# Substitutions in a minibinder against bis(5'-nucleosyl)-tetraphosphatase

The binder covered a surface of strands and loops on the asymmetrical bis(5'-nucleosyl)-tetraphosphatase of Macrostomum lignano, where exposed hydrophobic side chains lay among charged ones. All structures were predicted, and the binding outcomes were computed from their interfaces rather than measured.

Target sequence: MSPAVAASGIVIYRTVSAGVQYLLLHATIEEGLWTPPKGHVDPGEDLRQCAIRETVEECGLKEGADYRLVPDWVHAVSYVAFGKQKSVTYYLGQMSNPDAPIRLSDEHKDFAWCSIERAKELVKFKESIEVLQSAHQYIADMTAKSR

Starting 74-residue binder: NEEFSEEDKKLFKALMKQVQKAFRGNAKDFDKQLAKLDELSNKFKSPKLRKKFKKLLKIADKESDSRPDRNQQQ

Here is the predicted structure of the unmutated complex.
Amino acid sequence: MSPAVAASGIVIYRTVSAGVQYLLLHATIEEGLWTPPKGHVDPGEDLRQCAIRETVEECGLKEGADYRLVPDWVHAVSYVAFGKQKSVTYYLGQMSNPDAPIRLSDEHKDFAWCSIERAKELVKFKESIEVLQSAHQYIADMTAKSR
Amino acid sequence: NEEFSEEDKKLFKALMKQVQKAFRGNAKDFDKQLAKLDELSNKFKSPKLRKKFKKLLKIADKESDSRPDRNQQQ
Repeated sequence: MSPAVAASGIVIYRTVSAGVQYLLLHATIEEGLWTPPKGHVDPGEDLRQCAIRETVEECGLKEGADYRLVPDWVHAVSYVAFGKQKSVTYYLGQMSNPDAPIRLSDEHKDFAWCSIERAKELVKFKESIEVLQSAHQYIADMTAKSR
Repeated sequence: NEEFSEEDKKLFKALMKQVQKAFRGNAKDFDKQLAKLDELSNKFKSPKLRKKFKKLLKIADKESDSRPDRNQQQ
């Protein structure tokens, strides 16, 4: 019996005069390893609860106070890491105040607000690029529909 | 300034190098390597440095989800 390794996170974005920017966190353990906030599901927690909790823990952003979840976008990816099957489910969060402070835990040494192009460069892995591109396209579709 | 012995500093550097090597290599026995490194960290004389290293092992374990394997079958 192996426990399922389930994780969730939030693609956090803000809109500024220059366009849409995505929050990425720089892992302490490896130079050049960037992801959105994410982590493992705790006992008794569902994926949405996990994503909200990990976002507070890793970057200090609180649902409701700092961002709101976008209701119709969820993106799951699966891959093998260190010989184990992994699954990460992402929600999408829009910042209420684009200037809200980021407060990192020891798990990350830096953060960045990135254009889609820069974000795709920094996350580098196909699975992570797919998540960001999907979120970006969804935001673009929403903007196009509001004519 | 600094309160860690030269012995502890050398041990920290050596053990961190092993963590980073295992992480960059996506080692299939990563859990076992982390457990061995945790055991070795008990050799730190400084309780502060021992605790710091054990925290870094926990971080490495959590961050392993962020580094997909690129090895392909066949």

The target presented nonpolar Ile29, Leu33, Tyr79, Phe82 and Phe125, acidic Glu30, Asp106 and Glu107, and basic Lys38, Lys84 and Lys86. The binder met them with three helices and adjoining loops. Each mutant carried two binder substitutions and was compared with the template, the best design up to that point.

## 1. Phe30 to Gln and Ser64 to Ala

Computed binding went down with Phe30 to Gln and Ser64 to Ala. Both positions, in helices 2 and 3 respectively, still touched target Phe82, but binder Asn26 lost that contact. Removing an aromatic ring or a hydroxyl beside Phe82 may have loosened the fit. The starting design remained the template.

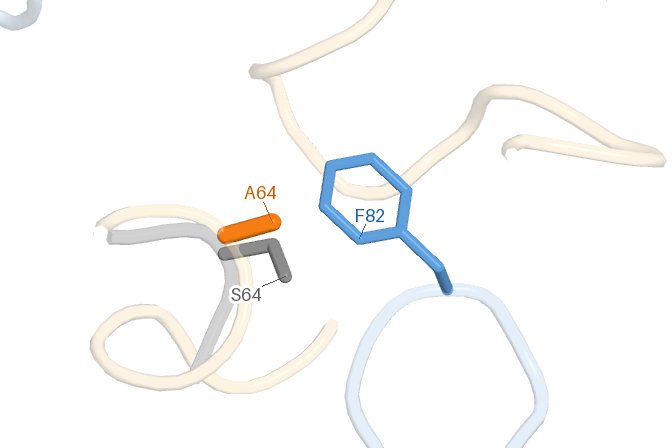
Ser64 to Ala beside target Phe82, with the old side chain gray, the new one orange and target residues blue. Only one of the repeated predictions is pictured each time, with dashes for its possible hydrogen bonds; the text counts only contacts that most of the models share.

## 2. Ala60 to Leu and Glu63 to Ser

Ala60 to Leu and Glu63 to Ser, both in helix 3, were predicted to diminish binding. Each stayed against target Ile29, while binder Phe23 lost target Leu33. Serine removed a negative charge near target Glu107, but any relief was apparently outweighed, perhaps by crowding from leucine or the loss of glutamate's reach.

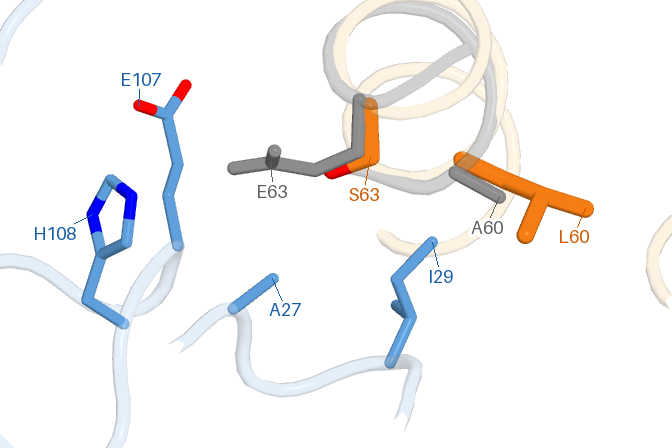
Glu63 to Ser and Ala60 to Leu near target Ile29 and Glu107.

## 3. Ala27 to Leu and Glu63 to Asn

With Ala27 to Leu and Glu63 to Asn, predicted affinity decreased. Loop position 27 only grazed target Phe82 with either side chain. Glu63 had rested on target Ile29, whereas the shorter asparagine just brushed target Ala27, Ile29 and Leu33, suggesting that length mattered here.

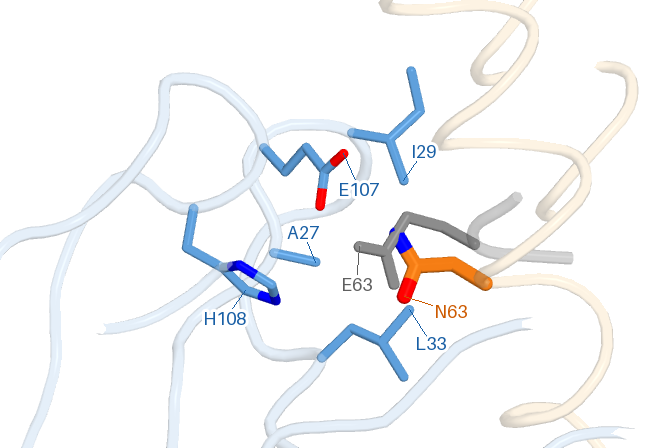
Glu63 to Asn among target Ala27, Ile29 and Leu33.

## 4. Ser64 to Thr and Arg67 to Met

Ser64 to Thr and Arg67 to Met were predicted to boost binding. Thr64 kept the contact with target Phe82 and added a hydrogen bond to target Lys86. In the loop after helix 3, Met67 gave up arginine's salt bridge with target Glu30 and settled against Phe82. Threonine's methyl and the flexible methionine both plausibly suited that ring, though their contributions were not separated. This mutant became the template.

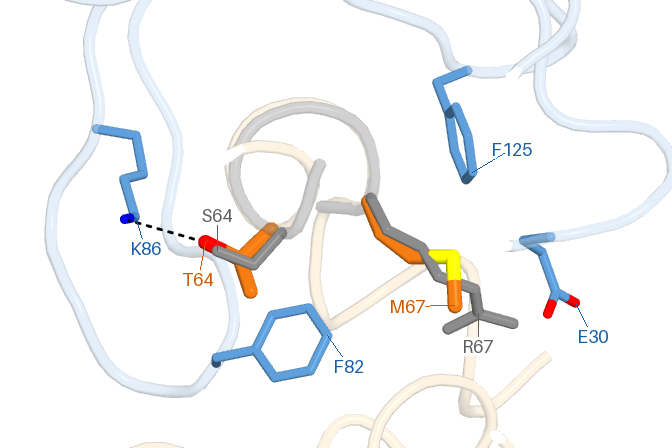
Arg67 to Met and Ser64 to Thr with target Glu30, Phe82 and Lys86.

## 5. Arg24 to Asn and Met67 to Leu

Computed binding fell sharply with Arg24 to Asn and Met67 to Leu. Leu67 reached target Glu30, Leu33 and Phe125 as well as Phe82, but Asn24 in helix 1 lost arginine's salt bridge with Glu30. With Arg67 already gone, that acid may have lacked a positive partner, a cost the wider packing did not repay.

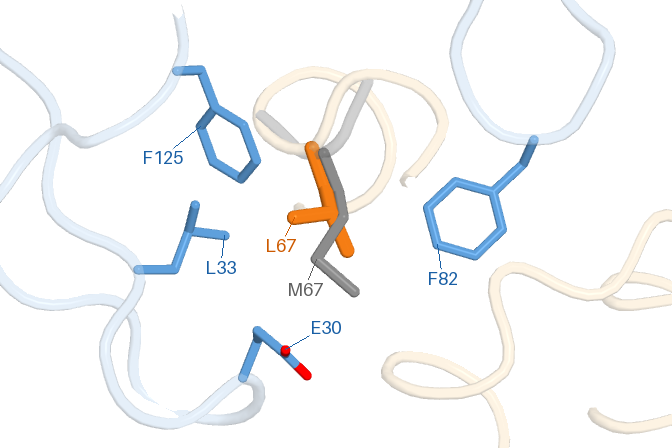
Met67 to Leu among target Glu30, Leu33, Phe82 and Phe125.

## 6. Lys28 to Ile and Ser66 to Thr

Predicted affinity decreased for Lys28 to Ile with Ser66 to Thr. Loop residue Ile28 gained contact with target Gly83. At the end of helix 3, Thr66 lay against target Lys38 and Val88, losing serine's hydrogen bond to Lys38 and contact with target Leu33. Binder Asp69 also lost its backbone bond to target Val80, so the added branch may have displaced this segment.

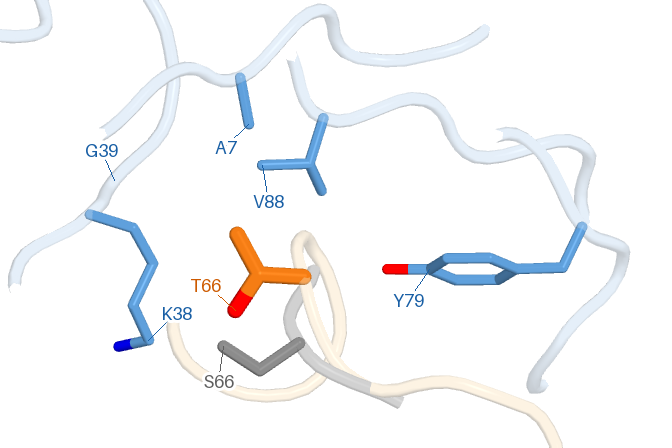
Ser66 to Thr near target Lys38, Tyr79 and Val88, with the old binder laid onto the new pose.

## 7. Ala22 to Val and Asp65 to His

Ala22 to Val and Asp65 to His lowered computed binding. Position 22 in helix 1 remained marginal to target Phe82. His65 in helix 3 kept a hydrogen bond to target His40 but replaced the salt bridge to target Lys86 with a hydrogen bond. Binder Phe23 lost target Leu33 and Phe82, suggesting that added bulk at either site disturbed the hydrophobic packing.

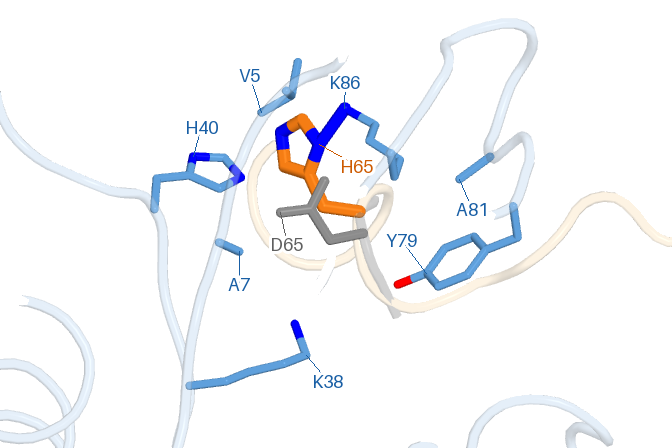
Asp65 to His near target His40, Tyr79 and Lys86.

## 8. Glu63 to Met and Thr64 to Ser

Glu63 to Met and Thr64 to Ser were predicted to diminish binding greatly. Met63 added target Leu33 and His108 to glutamate's contacts with target Ala27 and Ile29, while Ser64 lost the hydrogen bond to target Lys86. Extra nonpolar contact apparently could not replace the acid, the threonine or both.

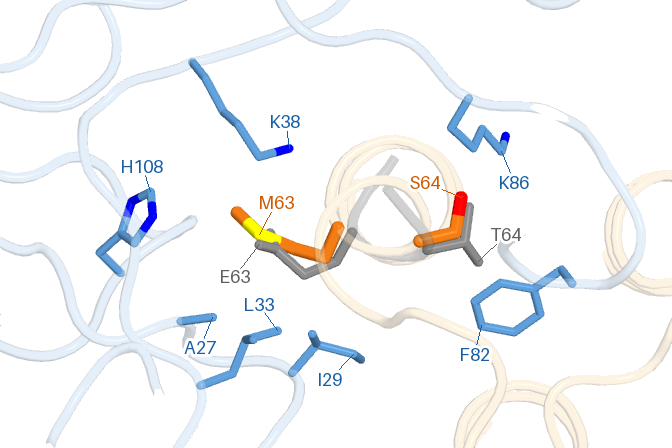
Glu63 to Met and Thr64 to Ser with target Ile29, Leu33, Phe82 and Lys86.

## 9. Lys55 to Arg and Asp65 to Ala

Computed binding went up with Lys55 to Arg and Asp65 to Ala. In helix 3, lysine had paired with target Asp106, while arginine's broader charged group bridged both Asp106 and Glu107. Ala65 surrendered the side-chain bonds to target His40 and Lys86 but kept its backbone bond to target Tyr79. Binder Glu63 gained a salt bridge with target Lys38, so improved charge pairing was a plausible cause. Both substitutions entered the template.

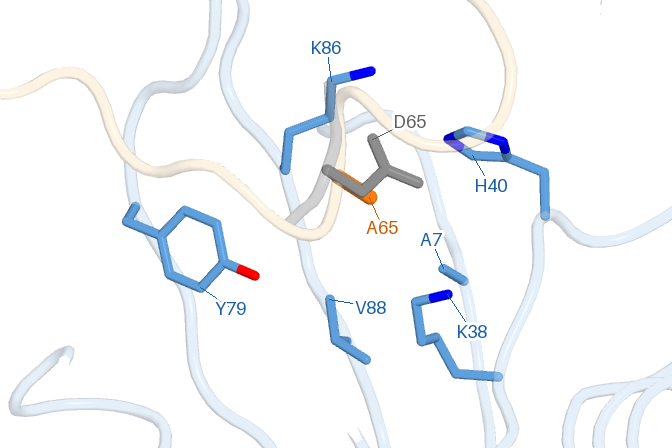
Asp65 to Ala near target His40, Tyr79 and Lys86.

## 10. Gln20 to Glu and Pro68 to Arg

Predicted affinity dropped steeply with Gln20 to Glu and Pro68 to Arg, and the complex could not be modelled reliably. Gln20 in helix 1 had skimmed target Ile29 and Glu30, where a new acid could be repelled. Loop residue Pro68 had rested on target Tyr79 and Phe125, an aromatic site probably better suited to its compact ring.

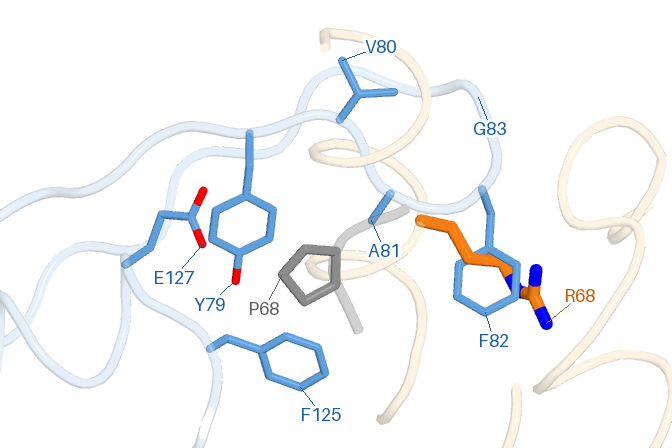
Pro68 to Arg near target Tyr79 and Phe125, with the mutant laid onto the template's pose.

## 11. Glu63 to Met and Arg70 to Gln

Glu63 to Met with Arg70 to Gln produced a large fall in computed binding. Met63 kept target Ala27 and Ile29 and reached His108, but could not form the salt bridge with target Lys38. Loop position 70 had no persistent contact before or after, making the lost glutamate the likelier cause.

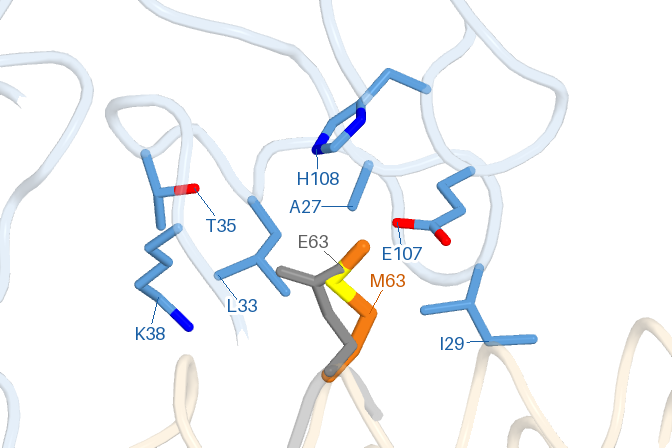
Glu63 to Met near target Ile29, Lys38 and His108.

## 12. Lys21 to Ala and Arg70 to Gln

For Lys21 to Ala and Arg70 to Gln, predicted affinity decreased markedly. Position 21 in helix 1 made no lasting contact in either form, and Gln70 only grazed target Phe125. These contacts did not explain the decline. An indirect shift of helix 1 was possible, since binder Phe23 and Arg24 both lost packing against target Glu30.

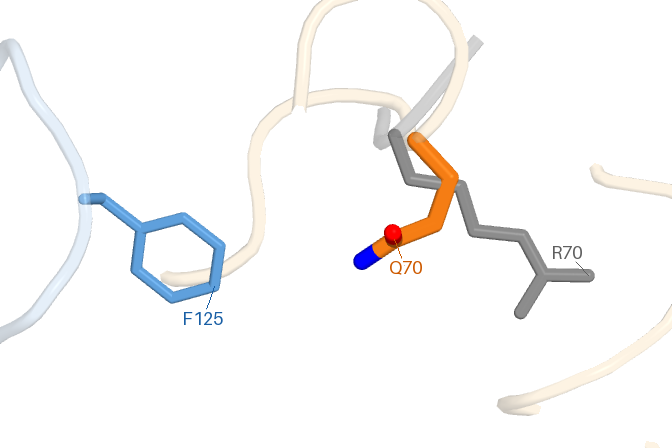
Arg70 to Gln beside target Phe125.

## 13. Pro68 to Lys and Asp69 to Asn

Pro68 to Lys and Asp69 to Asn were predicted to diminish binding severely, leaving the binder's placement uncertain. Besides proline's aromatic contacts, this loop had held the target through Asp69, which hydrogen-bonded to the backbone of Val80, Phe82 and Gly83. A more flexible, more positive loop may have lost that alignment.

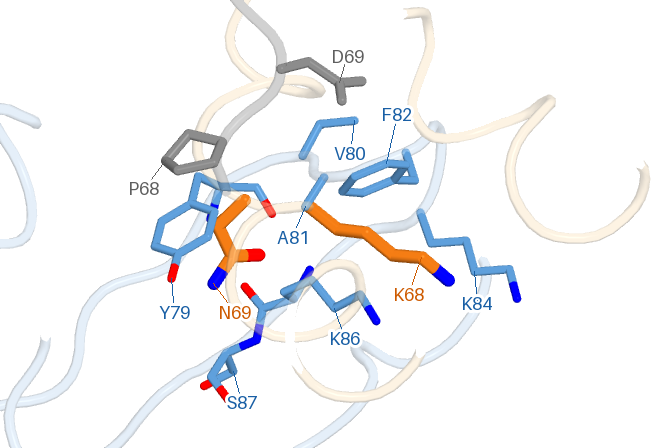
Asp69 to Asn and Pro68 to Lys near target Tyr79, Val80 and Phe82, with the mutant laid onto the template's pose.

## 14. Val19 to Leu and Arg70 to Gln

Predicted affinity increased with Val19 to Leu and Arg70 to Gln. Leu19 in helix 1 kept valine's contact with target Ile29, and Gln70 now lay against target Phe125. Binder Asp69 released the backbone of target Phe82 and Gly83, while binder Asn26 bonded to that of Phe82 and binder Lys62 paired with target Glu57. Gln70 had also accompanied two declines, so its benefit was uncertain; the longer leucine may have seated helix 1 better. Both were carried forward.

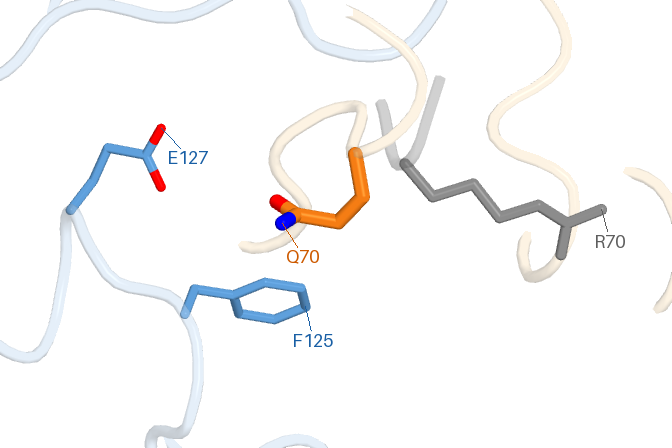
Arg70 to Gln near target Phe125 and Glu127.

## 15. Leu19 to Arg and Lys28 to Trp

Computed binding went far down with Leu19 to Arg and Lys28 to Trp, and no dependable pose emerged. Arginine put a charge where leucine had met the nonpolar target Ile29. Tryptophan may have been too bulky where Lys28 had touched target Gly83.

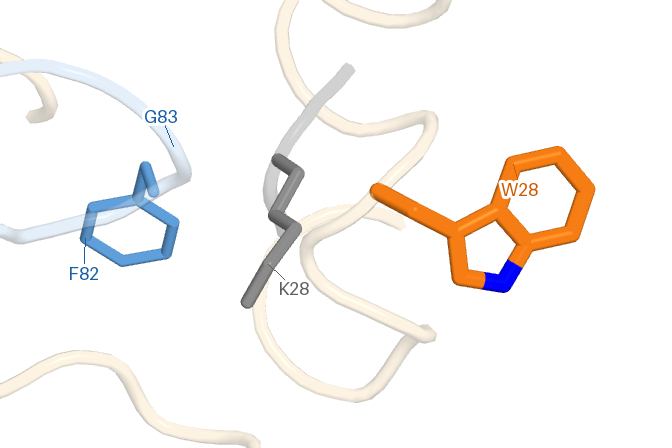
Lys28 to Trp beside target Phe82 and Gly83.

## 16. Phe23 to Ile and Pro68 to Val

Phe23 to Ile and Pro68 to Val sharply reduced predicted affinity and left the docking unresolved. Phe23 in helix 1 had spanned target Ile29, Glu30, Leu33 and Phe82, while Pro68 had met target Tyr79, Phe125 and Glu127. Both replacements were nonpolar, suggesting that shape mattered at one or both sites.

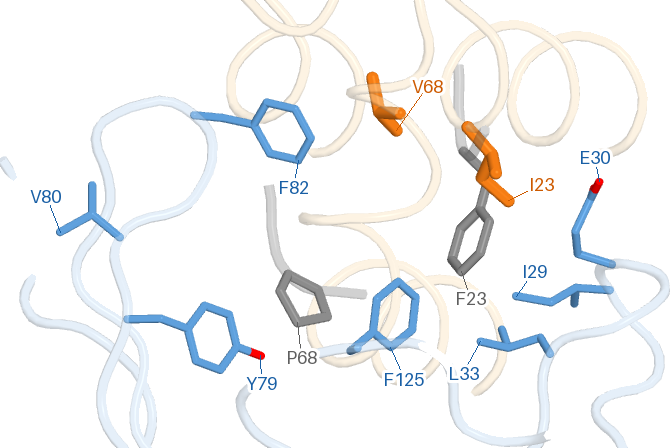
Phe23 to Ile and Pro68 to Val with target Ile29, Leu33, Tyr79, Phe82 and Phe125.

## 17. Leu19 to Ile and Phe23 to Val

Leu19 to Ile and Phe23 to Val were predicted to diminish binding substantially. Ile19 still met target Ile29, but Val23 retained only target Glu30, and binder Asn26 lost target Phe82. Valine was probably too small to span the hydrophobic patch that phenylalanine had covered.

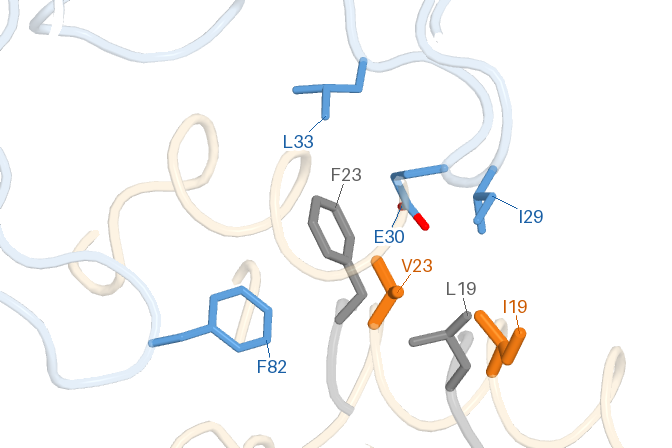
Phe23 to Val and Leu19 to Ile with target Ile29, Glu30, Leu33 and Phe82.

## 18. Ile59 to Lys and Ser66 to Asp

With Ile59 to Lys and Ser66 to Asp, computed binding plunged and no trustworthy complex was obtained. Ile59 in helix 3 had lain against target Asp106 and Glu107, and Ser66 had bonded to target Lys38. Although both new charges looked complementary, lysine may have sacrificed packing, and aspartate may have fitted poorly beside target Leu33.

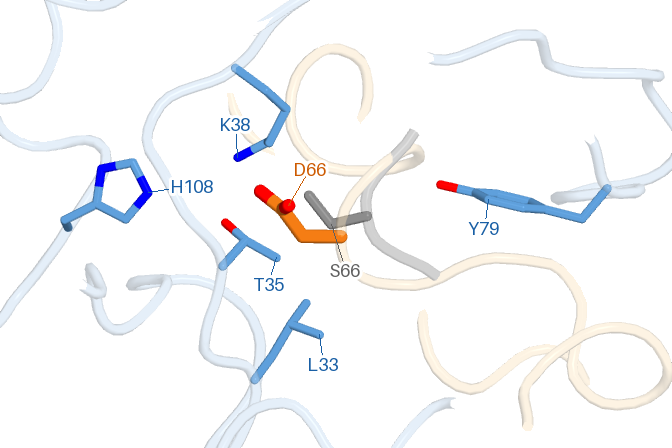
Ser66 to Asp near target Leu33 and Lys38, with the mutant laid onto the template's pose.

## 19. Lys62 to His and Pro68 to Met

Predicted affinity decreased greatly with Lys62 to His and Pro68 to Met, again without a reliable pose. Lys62 in helix 3 had bridged target Glu57 and Glu107, which the shorter, mostly neutral histidine was unlikely to match. Methionine also removed proline's backbone constraint beside target Tyr79 and Phe125.

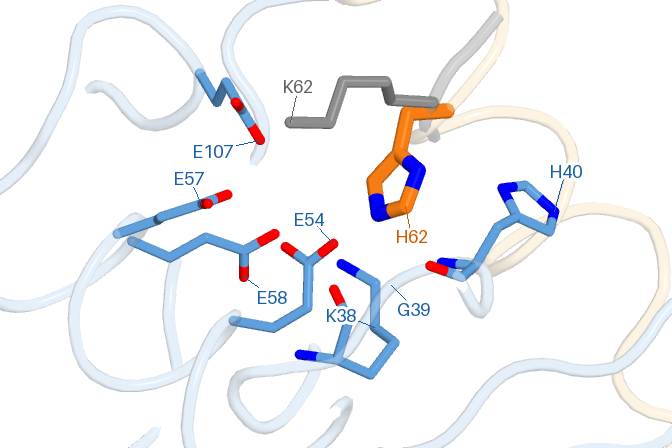
Lys62 to His near target Glu57 and Glu107, with the mutant laid onto the template's pose.

## The best design and the target's preferences

Mutant 14 was the best design, with a confidently modelled interface and much higher predicted affinity than the start. Its accumulated substitutions were Val19 to Leu, Lys55 to Arg, Ser64 to Thr, Asp65 to Ala, Arg67 to Met and Arg70 to Gln.

Final sequence: NEEFSEEDKKLFKALMKQLQKAFRGNAKDFDKQLAKLDELSNKFKSPKLRKKFKRLLKIADKETASMPDQNQQQ

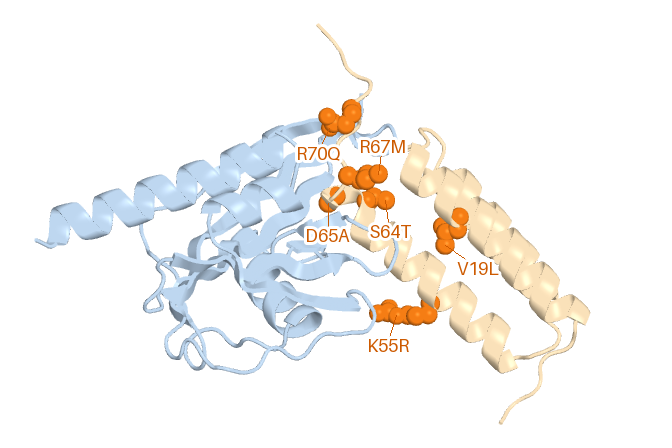
The whole final complex, with the target pale blue, the binder pale orange and side chains differing from the start as orange spheres.

Because substitutions came in pairs, individual preferences remained inferences. The predictions favored covering target Ile29, Leu33 and Phe82 with an aromatic Phe23, supported by nonpolar Leu19, Phe30 and Met67, and by Thr64, which also bonded to target Lys86. They favored rigid Pro68 against target Tyr79 and Phe125, with Asp69 pairing its backbone to target Val80.

Around this packing, the predictions favored long, complementary charges: binder Arg24 for target Glu30, Arg55 and Lys62 for the acidic patch of target Glu57, Asp106 and Glu107, and binder Glu63 for target Lys38. Small side chains suited binder positions 65 and 66. The changes to avoid were shrinking Phe23, replacing Pro68, neutralizing Arg24, Lys62 or Glu63, enlarging Ser66, and putting charge at positions 19 or 59.